# A minibinder at the strand edge of a Lactobacillus protein

Let us begin with a phenylalanine. It sat on the last strand of our target, a putative topology modulation protein from Lactobacillus (possibly one domain of it), and offered an aromatic ring beside a stretch of backbone available for pairing.

The target sequence: MMKRVLVLGCPGSGKSTFSRKLNQKTALPICYLDRLLWNSDKTTVSRDVFNQRLAKELQKPTWIMDGNYSFSLPMRLLRCDTIFC

The starting design, a 64-residue minibinder: MRLKIVERPDGSRVLVVEMDEDDDNVVAQITPDGDEPYAIVITLNGREHRIEGVTPDAVVEIPQ

Predicted starting complex, target first:
């Protein structure tokens, strides 16, 4: 059963649309990586803080990771069970 | 569409799905969760495909 999904590529550069369709079919929650970058005051966080936030999300039993941020890919690859590319 | 099972050093498995341009309604899973060989069940464009006898690193191609 799909539980932890990476969306790294999809037809027509429609990763967000693919992720939403996958969520609708599976009920797997989407983690939008862009949302981990921002504070409420519209500033961005350091890479260390981004990685800390991402690590908390990756500990969850189910997820769809939507976004690029190539420096974080090794962390995301460790726990995924499915990759769409 | 191409499918591959990648086995990690710790024995866990990842299903890699390489999509074609028209692939957008895809659900896939490895079954059973046991020893080789594995089966993959994939729903693509409203059709279910069951692929038996899959071994790690073997590429499975599903035609359009």
């Amino acid at each position: 059963m799909m539980k932890r999904v990476l969306v790294l590529g999809c037809p027509g550069s429609g990763k967000s649309t693919f992720s939403r369709k996958l969520n609708q079919k599976t009920a797997l929650p989407i983690c939008y990586l862009d949302r981990l970058l921002w504070n409420s005051d519209k500033t961005t966080v350091s890479r260390d803080v981004f990685n800390q936030r991402l690590a908390k999300e990756l500990q969850k039993p189910t997820w769809i990771m939507d976004g690029n941020y190539s420096f974080s890919l090794p962390m995301r690859l460790l726990r995924c069970d499915t990759i769409f590319c | 569409m191409r499918l591959k099972i990648v086995e990690r050093p710790d024995g866990s498995r990842v299903l890699v799905v390489e999509m074609d341009e028209d692939d957008d309604n895809v659900v896939a899973q490895i079954t059973p969760d046991g020893d080789e060989p594995y089966a993959i069940v994939i729903t693509l464009n409203g059709r279910e495909h069951r692929i038996e006898g899959v071994t790690p690193d073997a590429v499975v191609e599903i035609p359009q």

None of these binders was made or tested; their structures and binding effects are all predictions.

That phenylalanine was target F84. Binder strand 2 ran alongside it, with L15 and V17 hydrogen-bonding backbone to backbone with target D81, I83 and C85. The following binder loop reached target F18, K21 and K25 on a helix, and binder strand 3 met the target's N-terminus. In each trial, a script made changes to the best design so far.

## The paired strand and its neighbours

Trial 1 combined V17N and V26M. Both binder valines rested against target F84, and V17 also paired with the target strand. With these changes, the binder was predicted to bind far less tightly. No reliable bound arrangement emerged. A polar amide and a longer side chain may both have been awkward beside the ring.

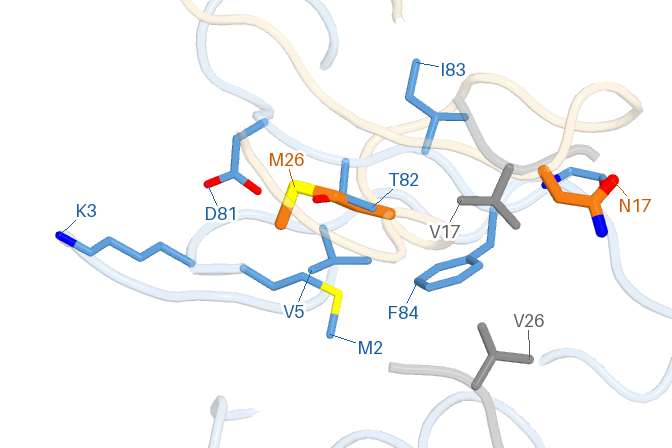
V17N and V26M laid onto the earlier pose, with old side chains gray, new ones orange and target residues, including I83, F84 and C85, blue. In every panel, a dashed line is a polar contact in that particular model; the text counts only contacts that most of the models share.

Trial 2 made Q29E and T55P. Binder Q29, on strand 3, lay against target M1, while T55, in a loop, had no lasting target contact. The variant was expected to be much less able to bind. It could not be placed with confidence, so the cause stayed open: perhaps the new charge, perhaps proline constraining the binder's backbone.

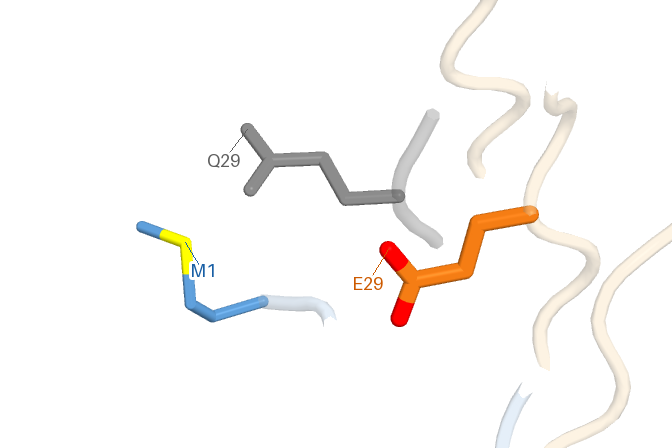
Q29E laid onto the earlier pose beside target M1.

Trial 3 brought V14I and E21L. Binder V14, on strand 2, touched target C80, T82 and I83, and E21, in the loop, grazed target P11. In the model, the pair left the binder about as good at binding as before, and it was not kept. I14 had the same partners, so an extra methyl group seemed to fit. Binder L21 reached target K15 and F18, and binder V16 met target I83, but binder M19 lost target C10 and P11. Gains and losses may have cancelled.

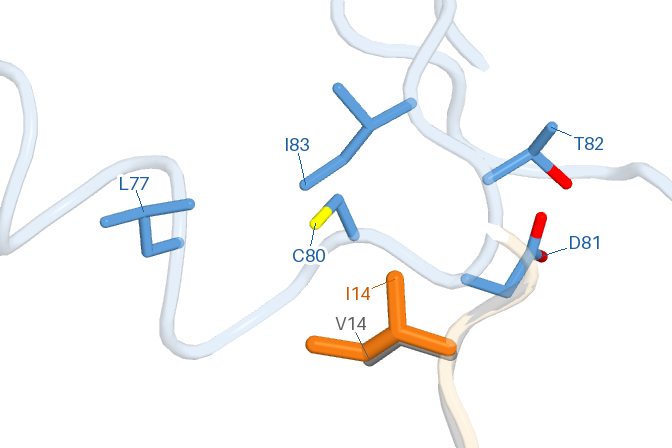
V14I with target C80, T82 and I83.

Trial 4 tried V17F, at the valine against target F84, and D23L, at a loop residue that skimmed target P11. For predicted binding, this was very harmful. No dependable complex resulted. Plausibly, a bulky ring at position 17 crowded the target and pushed the paired backbones apart.

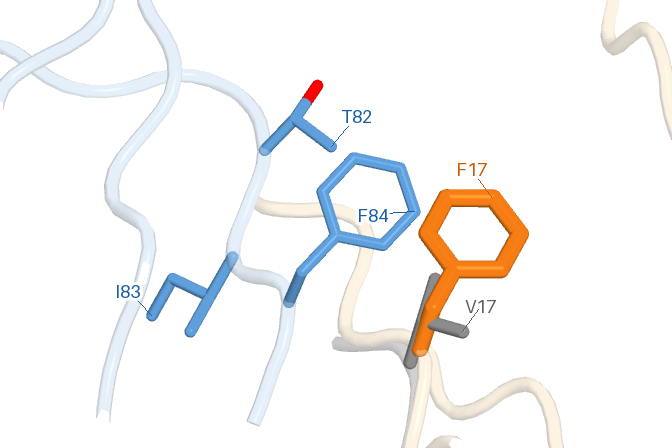
V17F with target T82, I83 and F84.

Trial 5 replaced two binder glutamates through E18N and E21K. E18, on strand 2, only brushed target C85, as E21 did target P11. The computed consequence for complex formation was a large loss. The binder found no convincing position, which such faint contacts did not explain, though the shift toward positive charge might have mattered.

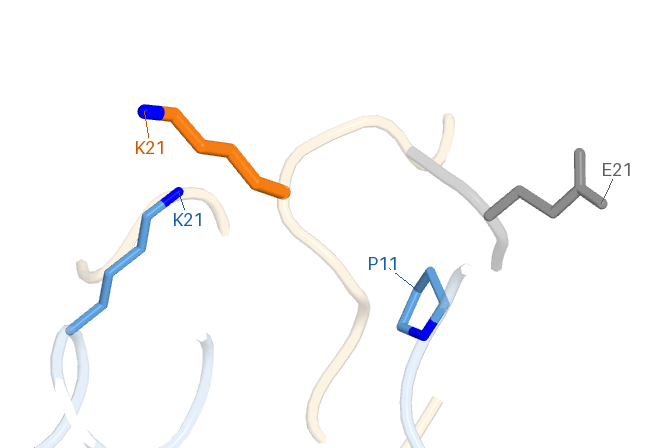
E21K laid onto the earlier pose near target P11 and K21.

Trial 6 made V17L and E18D, at the adjacent binder residues facing target F84 and C85. As far as modelled binding went, the pair was strongly detrimental. Placement was again uncertain. Leucine is hydrophobic too, but it lacks the branching next to the backbone that suits valine to strands, and aspartate favors strands less than glutamate does. Either could have weakened the pairing.

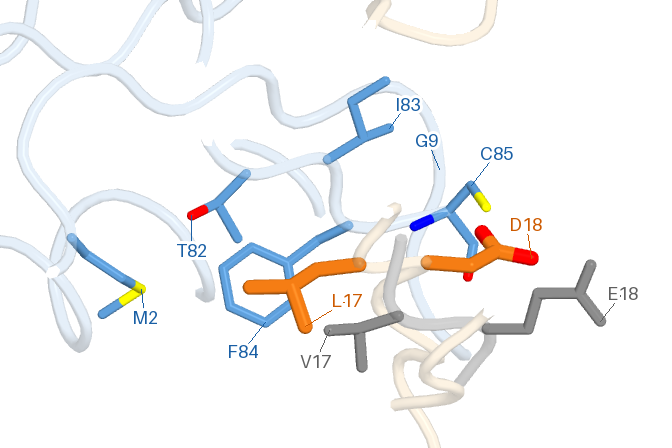
V17L and E18D laid onto the earlier pose along target I83, F84 and C85.

Trial 7 introduced E18I and A28I. The old residues made only glancing contact, E18 with target C85 and A28, on strand 3, with target M2. With both isoleucines, predicted binding was much weaker. There was no trustworthy structure to inspect, but isoleucine may have overfilled a space sized for alanine.

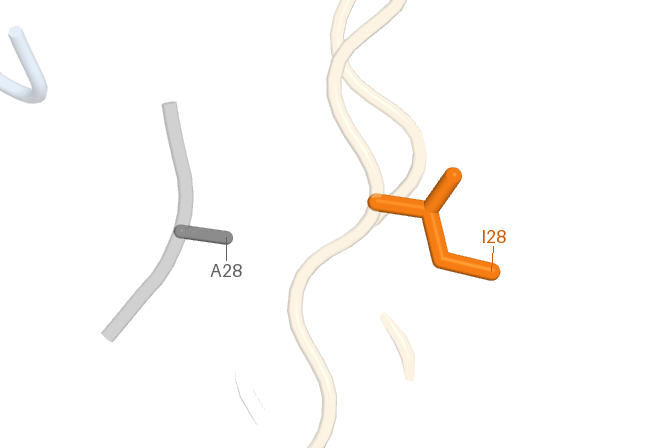
A28I laid onto the earlier pose, with no target residue close enough to draw.

Trial 8 coupled L15G with E18R. Binder L15 paired its backbone with target D81 and I83, while E18 lay at the fringe of target C85. This variant was computed to be far less able to bind. It had no well-defined bound position. Glycine can make the same backbone bonds, but its flexibility may have loosened the strand, and the charge reversal could also have contributed.

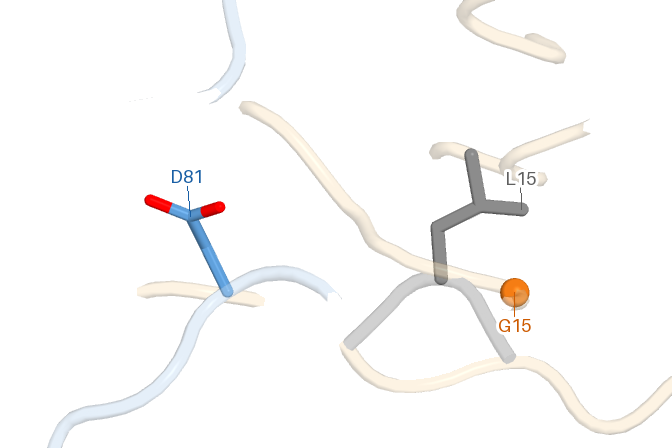
L15G laid onto the earlier pose beside target D81.

Trial 9 changed the same residues along the target strand, now as L15F and E18P. In the model, these left the binder much worse at binding. F15 kept the backbone bonds and touched target T82, but the binder shifted. Its V26 met target L8 and C85, and its L44 met target N68, while its M19 lost target C10 and P11 and its D24 lost a salt bridge to target K21. Proline, which fits strands poorly, was a plausible cause.

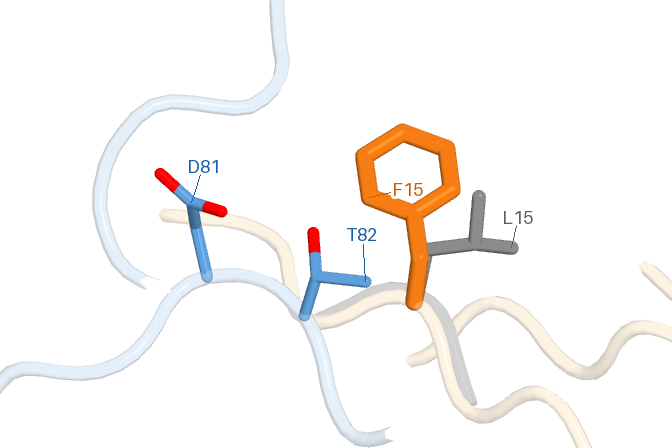
L15F with target D81 and T82.

Trial 10 made R13I and L15Y on strand 2, where R13 grazed target D81 and L15 paired with the target backbone. For binding, the predicted harm was large. Those contacts survived, and binder V27 gained target K21 and L22. However, binder D24 lost its salt bridge, N25 its hydrogen bond to target K25, and V26 its contact with target F84. Intact pairing at position 15 was apparently not enough.

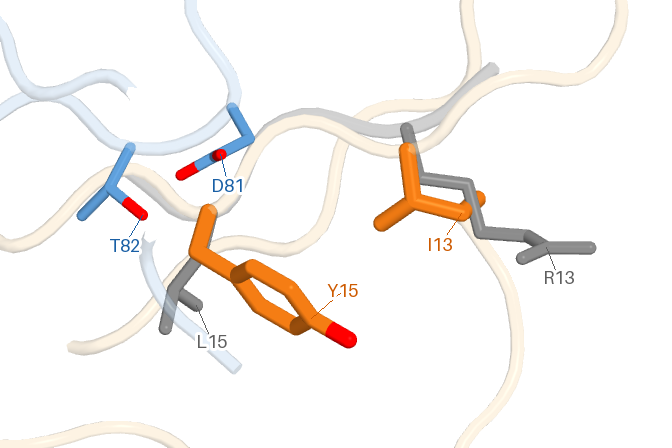
L15Y and R13I with target D81 and T82.

## The aromatic patch and the helix

Trial 11, still on the starting design, tried R8Q and M19R. Binder R8, on strand 1, hydrogen-bonded to the backbone of target L77 and C80. Binder M19, just past strand 2, nestled among target C10, P11, F18 and F84 and bonded backbone to backbone with target C85. The modelled result was a large loss in complex formation. No credible arrangement remained. Burying a charge among hydrophobic groups was probably costly, and glutamine may have lacked arginine's reach.

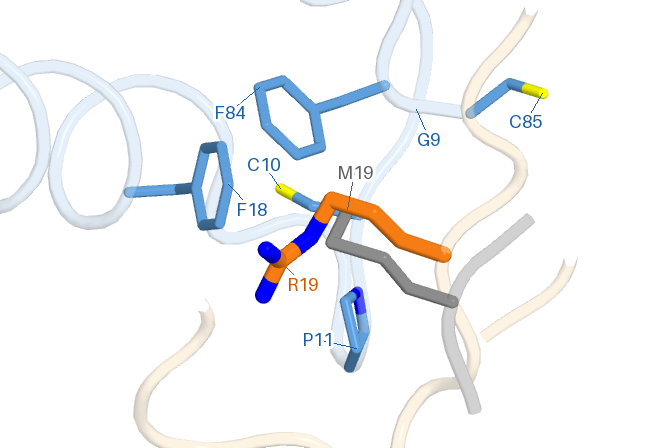
M19R laid onto the earlier pose among target C10, P11, F18 and F84.

Trial 12 made M19L, in that same hydrophobic patch, and V27T, where the strand 3 valine touched target M2 and K25. As far as predicted binding went, the pair was beneficial, and it became the best design so far. Both new residues kept their predecessors' contacts, and binder V26 gained target F18. Leucine may have filled the patch with less flexibility than methionine, while threonine kept valine's shape and offered a hydroxyl near a lysine. Neither could be credited alone.

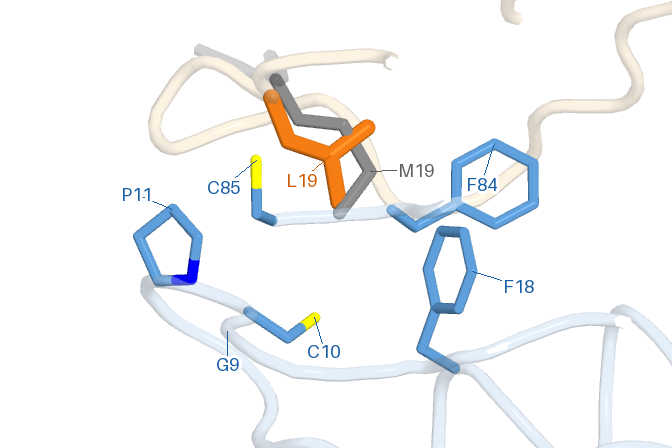
M19L among target C10, P11, F18 and F84.

Trial 13 added D24N and V26L to that design. Binder D24 formed the salt bridge with target K21, and binder V26 now touched both target F18 and F84. With these changes, the binder was expected to bind far less tightly. Its position could not be settled. Either the lost charge or crowding at the rings might have been responsible.

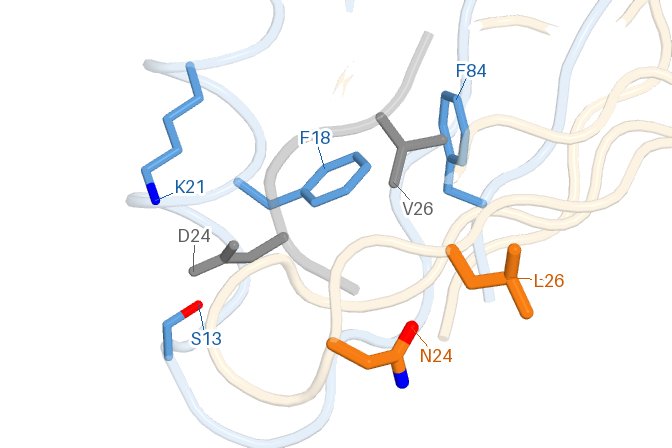
V26L and D24N laid onto the earlier pose near target F18, K21 and F84.

Trial 14 put D24I and V26W at the same salt bridge and aromatic contact. The variant was predicted to be much less able to bind. W26 touched target F18, L22 and F84 and made a backbone hydrogen bond to target K25, while binder V14 gained contact with target D81 and T82. Yet I24 scarcely reached target K21, and binder T27 and Q29 lost target M2 and M1, respectively. The large ring may have lifted strand 3 off the target's N-terminus.

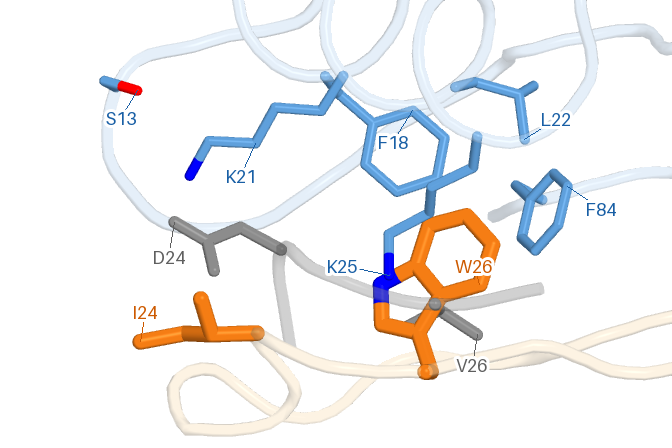
V26W and D24I with target F18, K21, L22, K25 and F84.

Trial 15 paired L3A with D24N. Binder L3, on strand 1, had no persistent target contact, while D24 held target K21. In the model, the changes left the binder better at binding, and both were carried forward. N24 hydrogen-bonded to target K21, A3 stayed out of the interface, and binder L19 lost target C10. These contacts did not explain the gain, but a neutral partner apparently sufficed for the lysine, which made V26L the likelier problem in trial 13.

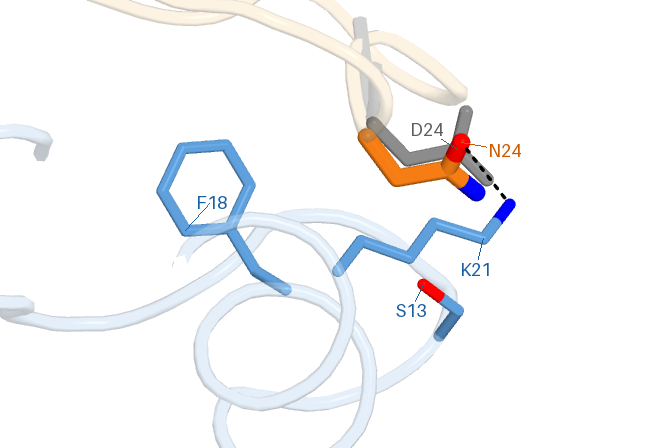
D24N with target S13, F18 and K21.

## The polar rim and strand 3

Trial 16 made R8K and N25D. By now, binder R8 bonded to the backbone of target L77, L78 and C80, and binder N25 only brushed target K25. For computed binding, the pair was essentially inconsequential, and it was not kept. K8 preserved the bonds, D25 formed a salt bridge against target K25, and binder V14 gained target C80. Salt bridges at a surface compete with water, which may be why this one brought no clear benefit.

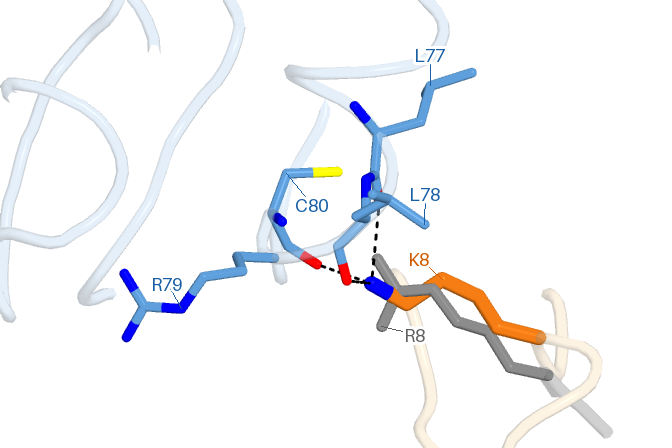
R8K with target L77, L78, R79 and C80.

Trial 17 combined V26L, at the valine against target F18 and F84, with I51V, on strand 5 and without steady target contact. The predicted consequence for the complex was a large loss. L26 still touched both rings, but the binder moved, perhaps to accommodate the longer side chain.

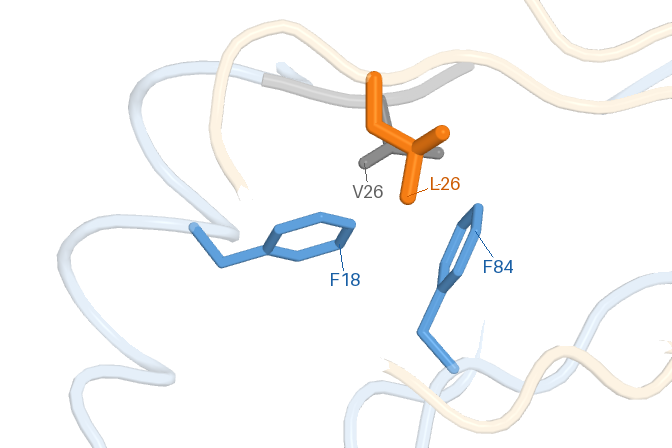
V26L with target F18 and F84.

Trial 18 set V26L, at those same rings, beside Q64N, at the binder's last residue, which had no regular target partner. As far as modelled binding went, this was strongly detrimental. L26 kept both rings, but hydrogen bonds disappeared between binder R8 and target L78, and between binder N24 and target K21. V26L had now fared badly with three different companions, suggesting that the leucine itself disturbed the fit.

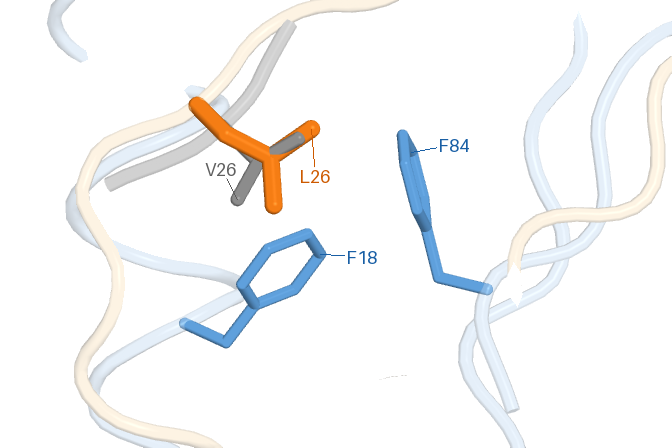
V26L beside target F18 and F84.

Trial 19 made R8K and D23E. Binder R8 held the backbone of target L77, L78 and C80, and binder D23 lightly touched target F18. With these changes, the binder was predicted to bind about as tightly, and the best design so far stood. Both contacts persisted. As in trial 16, lysine seemed able to replace arginine as a hydrogen-bond donor at the end of the target helix.

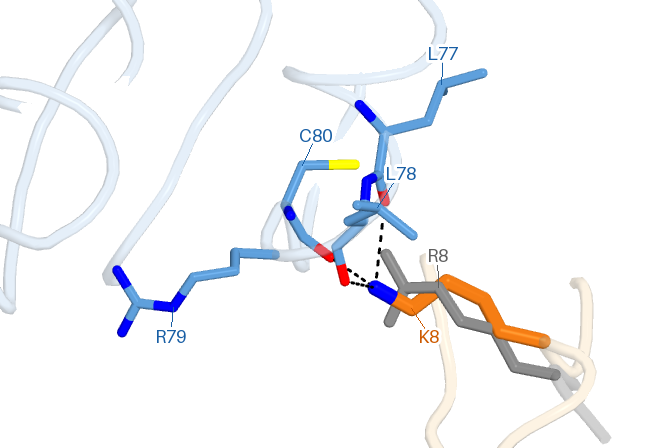
R8K beside target L77, L78, R79 and C80.

## The whole interface

The best design overall came from trial 15 and carried L3A, M19L, D24N and V27T. It was predicted to bind far better than the start, with a confidently modelled interface.

Its sequence: MRAKIVERPDGSRVLVVELDEDDNNVTAQITPDGDEPYAIVITLNGREHRIEGVTPDAVVEIPQ

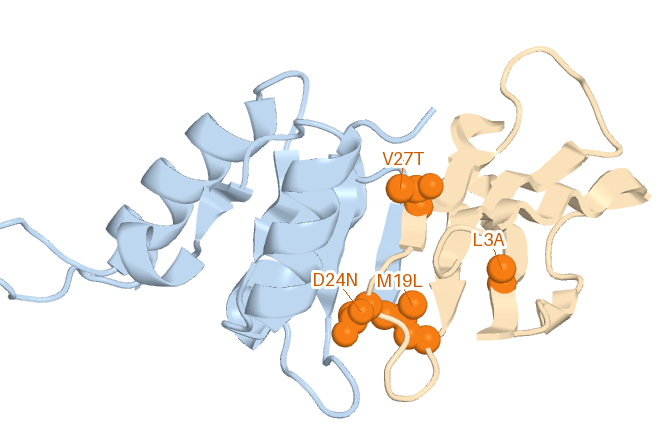
The final complex, with the target pale blue, the binder pale orange and side chains that differ from the start as orange spheres.

So what did this target want? Because changes came in pairs, the preferences at single positions remain inferences. The predictions favored backbone pairing, with binder L15, V17 and L19 along target D81, I83 and C85, and binder I30 against target M1. Around target F84 and F18 they favored modest hydrophobic side chains: valine at binder positions 17 and 26, leucine at 19 and alanine at 28. Valine or isoleucine served at 14.

At the rim, they favored a long, positive donor at binder position 8, a polar partner such as asparagine at 24 for target K21, threonine at 27 by target M2 and K25, and glutamine at 29 by target M1.

They disfavored every variant that enlarged binder V26 or A28, put a polar or larger residue at 17, charged position 19, or replaced L15 or even the lightly engaged E18. Above all, the predictions favored a close fit around the target's phenylalanines over added bulk.